User: The target is a DUF86 domain-containing protein from the Microgenomates group: MAIDKNLIKAKLEELKTAIRKIENMDLTMEMILGDEDIQDLIDRRMQIAIESCIDISTHLSAGLELPRKEYASDVFLLLGENNILSNDIARKMAGAVGLRNILVHEYAEIDYKLAYSDLEAKLKDLKTFGRETIEFLEKH

The starting binder is a 70-residue minibinder: SKEKIKEAVKKVLEENPDLKHFLAEKGLPPDDDNLNKMAEFALKVLGDDGKYSEKEVFKAILKFASKVLE

Structure prediction before any mutation:
């Protein structure tokens, strides 16, 4: 099999660690809006989490010899189309790529309410992506 | 003009599918109604001088989304 399961499992551990670190901050929107140090931490941790998912999706797509996609969000949608991910999670992950792009763009200011008003739901989606990835690897 | 900025908004979303998917998951799919609203807001924020950079339009779209979802 062209898929390197050890690589994916390492990326899943990175994802799990980033999520745990965010959850341990026990954040409210008030805390995020009011503290630049918290903003720096959540931005970096969320970026790591989403990039781990992008790396996994890119590796899966290449290992399964799926068509190349120019945009990371389209790779997730392709995995949904090919039943590697549920369509709901594929769509949620395509949206998460957009969040990562906002976090890494050289803007003067990030809109933290827009970025993180759905933080708990976003973390749940990332966890579900991890579970669906593990399930795929166990069957293939 | 409003037509020019609407075309600029469409172009930004077409060239940045990641942004498009982010907005769609926030409840702002790029249907004609939302595109018109984005264009109207961007015209208001950027003015009608016909010179719109991709970065300025991108930031205007995000500001619109933040205001609508507020």
């Amino acid at each position: 099999m062209a898929i390197d399961k050890n690589l994916i499992k390492a990326k899943l551990e990175e994802l799990k660690t980033a999520i745990r670190k965010i959850e341990n901050m026990d954040l409210t929107m008030e805390m995020i809006l009011g503290d630049e140090d918290i903003q720096d931490l959540i931005d970096r941790r969320m970026q790591i989490a989403i990039e781990s998912c992008i790396d996994i999706s890119t590796h899966l797509s290449a290992g399964l010899e799926l068509p190349r996609k120019e945009y990371a969000s389209d790779v997730f949608l392709l995995l949904g189309e090919n039943n590697i991910l549920s369509n709901d999670i594929a769509r949620k992950m395509a949206g998460a790529v957009g969040l990562r792009n906002i976090l890494v763009h050289e803007y003067a200011e990030i809109d933290y309410k827009l970025a993180y008003s759905d933080l708990e739901a976003k973390l749940k989606d990332l966890k579900t992506f991890g579970r669906e990835t593990i399930e795929f690897l166990e069957k293939h | 003009s409003k037509e020019k900025i609407k075309e600029a908004v469409k172009k930004v979303l077409e060239e940045n599918p990641d942004l498009k998917h982010f907005l769609a998951e926030k409840g702002l799919p790029p249907d004609d109604d939302n595109l018109n609203k984005m264009a109207e807001f961007a015209l208001k924020v950027l003015g009608d001088d016909g010179k719109y950079s991709e970065k300025e339009v991108f930031k205007a779209i995000l500001k619109f989304a933040s205001k609508v979802l507020e």

Where do they meet?

Reply: The site is mostly helical, with loops contributing target Tyr71, His105, Tyr107 and Asp111. The binder's second helix lies against target residues including Ser73, Leu77, Gly98 and Ile102, while its fourth reaches Tyr107 and Leu114. All structures and outcomes here are predictions from a modelled interface, not measurements.

User: The first round changes binder Glu70 to Tyr, at the end of the chain, where Glu grazes target Lys113. What happens?

Reply: The score is essentially level, so the starting design remains the running best. Tyr rests against target Lys113, Leu114 and Ser117, hydrogen bonding to the serine. Meanwhile binder Glu25 nears the like charges of target Asp118 and Asp125, and some packing elsewhere disappears, which may cancel the gain.

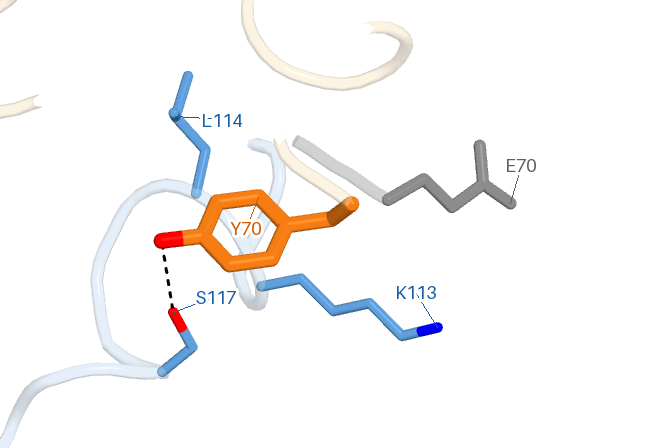
Binder Glu70 to Tyr beside target Lys113, Leu114 and Ser117, with the old side chain gray, the new one orange and target residues blue. In every panel, a dashed line is a polar contact in that particular model; the text goes by what most predictions agree on, which may be fewer bonds.

User: What about His21 to Tyr? This second-helix histidine sits against target Ser73, Leu77 and Ala94.

Reply: It is predicted to bind more tightly and becomes the running best. Tyr keeps those contacts and adds a hydrogen bond to target Asp74. Its longer reach probably lets the hydroxyl meet the carboxylate while the ring stays packed.

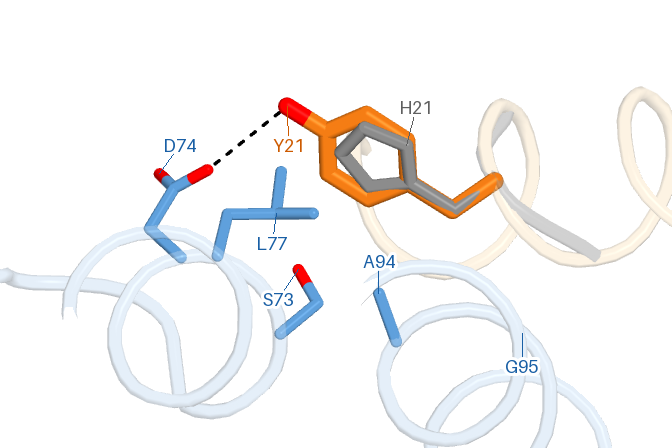
His21 to Tyr among target Ser73, Asp74, Leu77 and Ala94.

User: And Glu54 to Asp, in the fourth helix, where Glu brushes target Tyr107?

Reply: Predicted binding is about the same, and Glu stays. The shorter Asp has no lasting target contact, suggesting that the original touch contributes little.

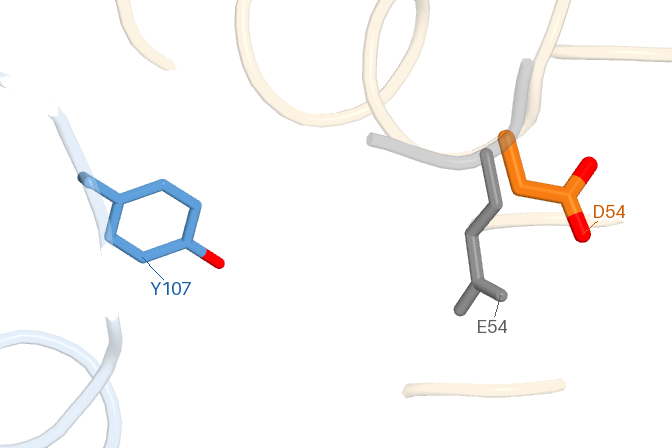
Glu54 to Asp near target Tyr107.

User: Binder Glu25, in the second helix, leans on target Arg91 and Lys92. How does Glu25 to Asn fare?

Reply: It makes no clear difference to the score and is not kept. Asn hydrogen bonds to the backbone of both residues, perhaps making up for the lost packing and the lost negative charge beside them.

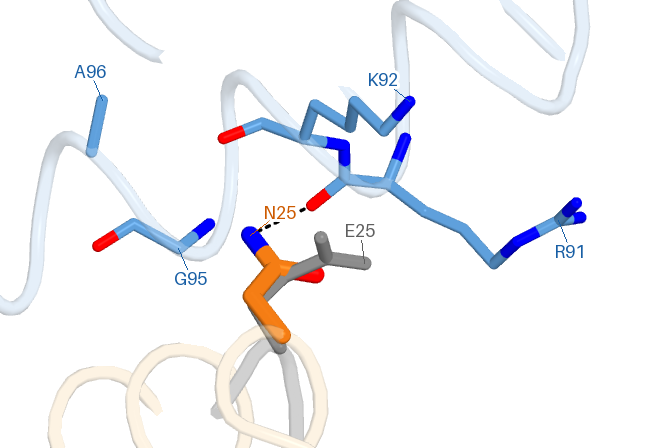
Glu25 to Asn beside target Arg91 and Lys92.

User: Next is Pro17 to Met. The proline, early in the second helix, rests on target Tyr71.

Reply: The change is computed to be unfavorable and is dropped. The complex cannot be modelled with confidence, so the new contacts are unknown. Proline's rigid ring may both shape the start of the helix and fit against the tyrosine.

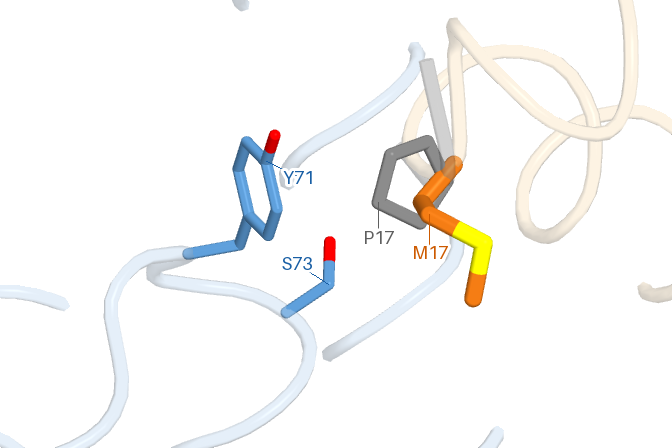
Pro17 to Met near target Tyr71 and Ser73.

User: What of Phe22 to Leu? From the second helix, Phe nestles against target Gly98, Leu99, Ile102 and Leu114.

Reply: This design is predicted to bind more weakly, so Phe stays. No reliable placement emerges for it. Glycine leaves room on the target's helix, and a broad aromatic ring plausibly fills that nonpolar hollow better than Leu.

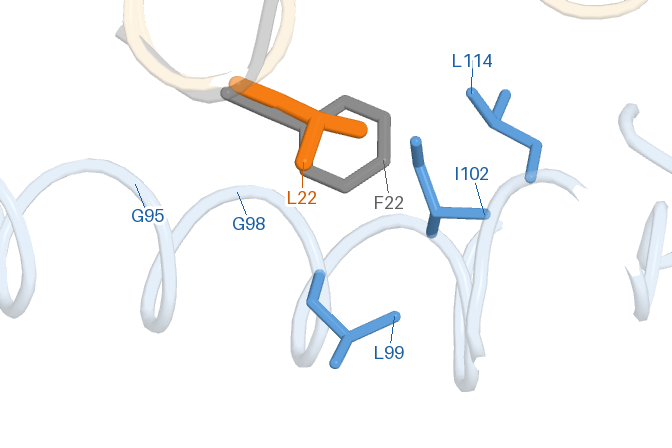
Phe22 to Leu among target Gly98, Leu99, Ile102 and Leu114.

User: Back at the proline touching target Tyr71, what does Pro17 to Ala do?

Reply: Ala is inferior by the score and is discarded, again without a trustworthy arrangement of the complex. Since a long and a short side chain both fall behind, proline's ring and backbone constraint seem more important than size.

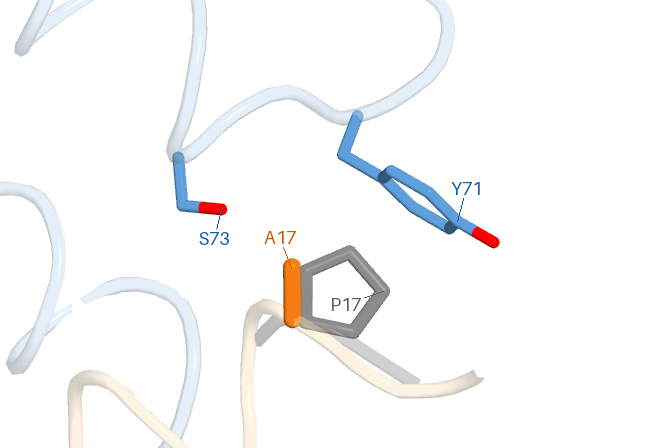
Pro17 to Ala near target Tyr71 and Ser73.

User: And Phe22 to Asp, where the ring meets that same patch around target Leu99 and Ile102?

Reply: It is predicted to bind far worse and is set aside. There is no dependable model of its contacts, but Asp would remove the ring and put a charge against nonpolar groups. That could explain why it costs more than Leu.

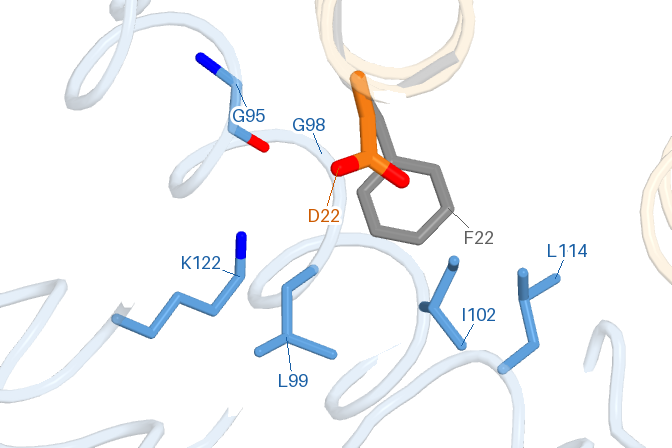
Phe22 to Asp among target Gly98, Leu99, Ile102 and Leu114.

User: Now Phe58 to Tyr, in the fourth helix. Phe touches target His105 and Tyr107 in the starting design but has no consistent contact in the running best.

Reply: Tyr is superior by the score and joins Tyr21 in the running best. It only skims target Ile102 in this model, so the contacts do not explain the gain. A hydroxyl may suit a partly exposed ring.

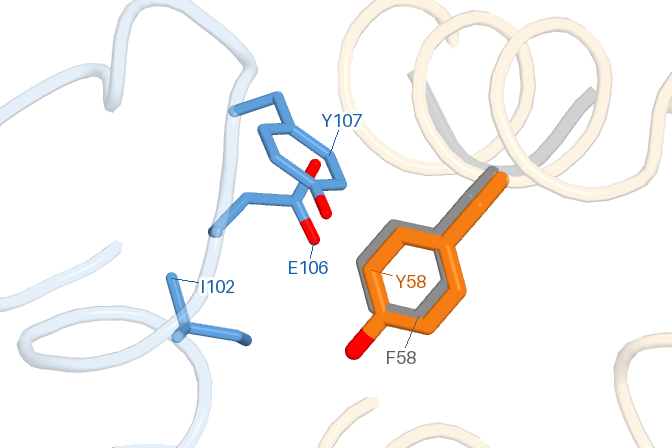
Phe58 to Tyr near target Ile102, Glu106 and Tyr107.

User: With Tyr58 present, what comes of Glu25 to Asn? Glu still lies against target Arg91 and Lys92.

Reply: Once more the prediction is a tie, and Glu remains. Asn makes the same backbone hydrogen bonds and also presses against Lys92. Either kind of polar side chain appears acceptable here.

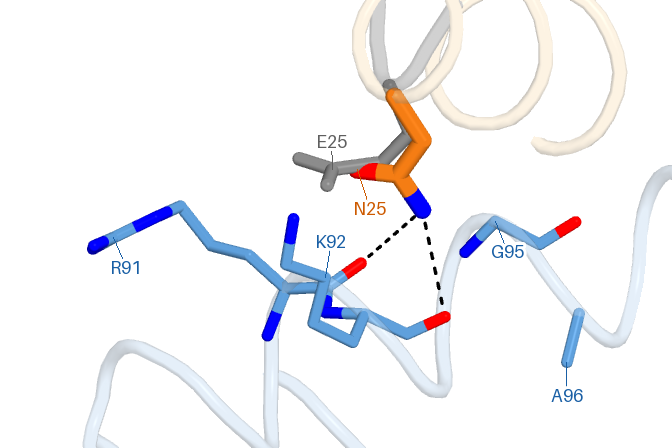
Glu25 to Asn next to target Arg91 and Lys92.

User: How about Tyr21 to Gln? Tyr covers target Ser73, Leu77 and Ala94 and hydrogen bonds to Asp74.

Reply: Weaker binding is predicted, so Tyr is retained. Gln keeps only the Ala94 contact, and binder Lys26 loses its packing against target Leu114, among other shifts. Being polar is apparently not enough: the position seems to favor a ring that also reaches Asp74.

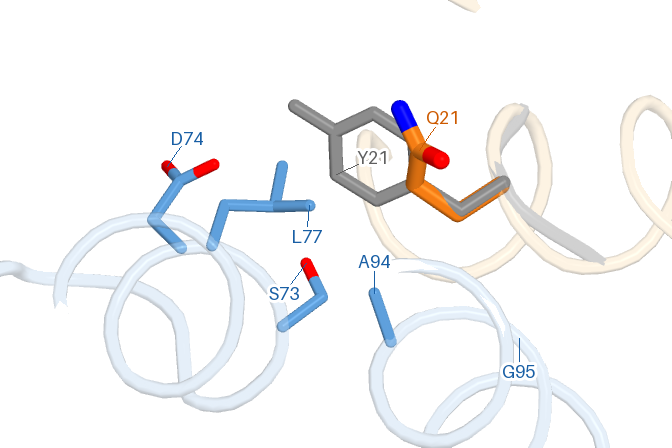
Tyr21 to Gln among target Ser73, Asp74, Leu77 and Ala94.

User: Binder Glu14, in the first helix, makes no regular contact with the target. What does Glu14 to Lys do?

Reply: The charge reversal is computed to be favorable and is carried forward. Lys makes no steady contact either, though binder Phe22 gains one with target Gly95 and binder Glu15 loses a backbone hydrogen bond to target Tyr71. The effect may be indirect, through overall charge or a shift in seating.

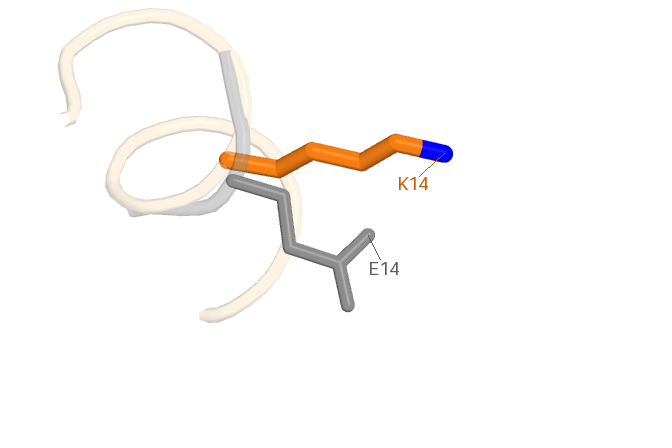
Glu14 to Lys, with no target residue close enough to show.

User: And Asp31 to Thr, in a binder loop with no persistent target contact?

Reply: The design is predicted to bind better and becomes the running best. Thr also stays clear of the target, so contacts offer no explanation. Like the Lys14 change, it removes a negative charge, which might matter.

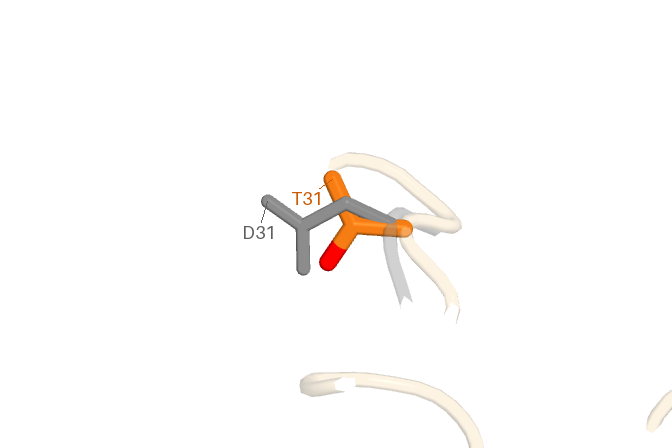
Asp31 to Thr, with no target residue close enough to show.

User: What about Glu15 to His, in the first helix, where Glu lightly touches target Tyr71?

Reply: The score hardly moves, and Glu is kept. His touches Tyr71 just as lightly, while binder Tyr58 loses its packing against target Tyr107. Removing a negative charge evidently does not help everywhere.

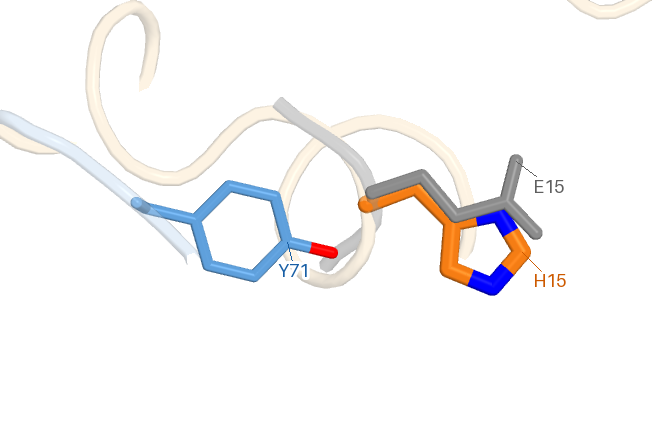
Glu15 to His near target Tyr71.

User: Leu62, in the fourth helix, sits against target Ile102. What follows from Leu62 to Phe?

Reply: It is far inferior by the score, and Leu stays. No convincing bound structure is found. The bulkier, stiffer ring may crowd the interface or disturb the packing of the binder's own helices.

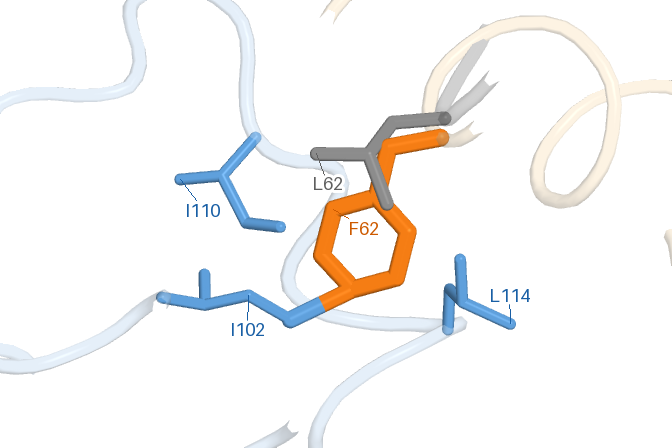
Leu62 to Phe near target Ile102, Ile110 and Leu114.

User: And Asp18 to Gly? This second-helix Asp contacts target Val97, Gly98 and Asn101, with a hydrogen bond to the asparagine.

Reply: Predicted binding is roughly unchanged, and the change is not adopted. Gly makes only faint contact with target Ser73, Ala94, Gly95 and Gly98, and binder Tyr21 loses its bond to target Asp74. Perhaps the cost of shielding Asp from water offsets its interactions; the contacts alone do not explain the tie.

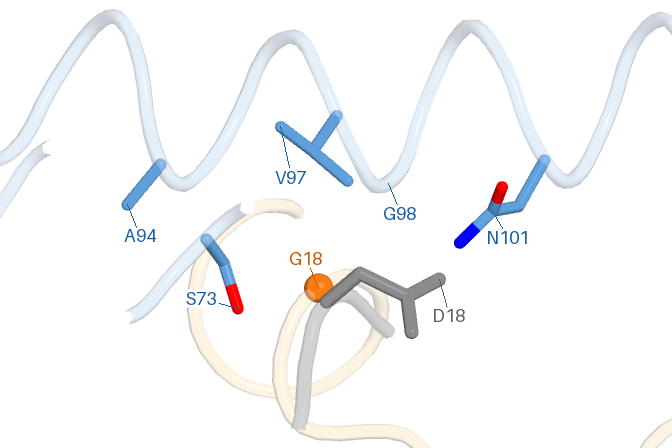
Asp18 to Gly near target Ser73, Val97, Gly98 and Asn101.

User: How does Glu15 to Asp fare, at the position skimming target Tyr71?

Reply: The two are about even by the score, so Glu remains. Asp makes the same glancing contact, and with His also neutral, this position seems tolerant.

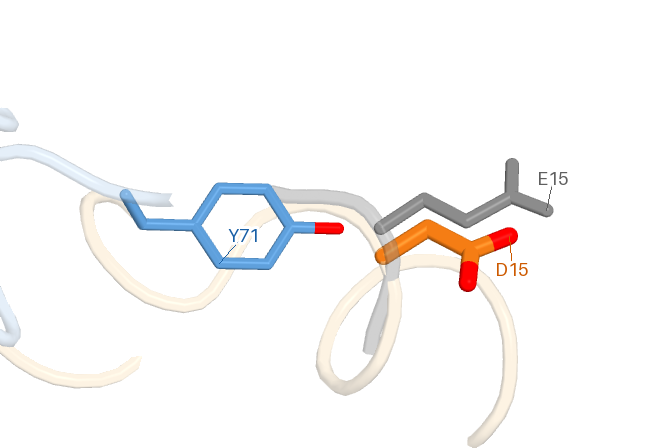
Glu15 to Asp near target Tyr71.

User: Which design is best overall?

Reply: The one combining Glu14 to Lys, His21 to Tyr, Asp31 to Thr and Phe58 to Tyr: SKEKIKEAVKKVLKENPDLKYFLAEKGLPPTDDNLNKMAEFALKVLGDDGKYSEKEVYKAILKFASKVLE

It is predicted to bind far better than the starting design, with a confidently modelled interface in which binder Tyr58 lies against target His105 and Tyr107.

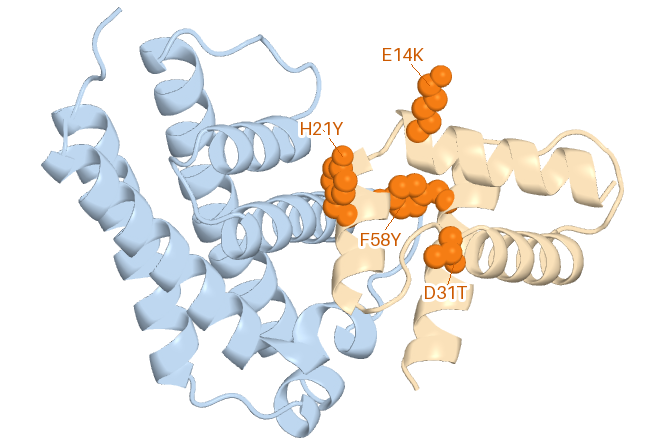
The final complex, with the target pale blue, the binder pale orange and side chains that differ from the start as orange spheres.

User: So what does this target want from a binder?

Reply: The predictions favor a second helix with Pro17 against target Tyr71, Tyr21 spanning target Leu77 and Asp74, and Phe22 filling the hollow by target Gly98, Leu99, Ile102 and Leu114. In the fourth helix they favor Leu62 against target Ile102 and Tyr over Phe at 58. Binder Lys26 forms a salt bridge with target Asp118, and binder Ser66 a hydrogen bond with target Asp111, though neither is tested by a change.

Away from the interface, Lys14 and Thr31 are preferred for uncertain reasons, while binder positions 15, 18, 25, 54 and 70 tolerate the alternatives tried. The predictions argue against replacing Pro17, losing the ring at 21 or 22, and above all placing a negative charge at 22 or a bulky ring at 62.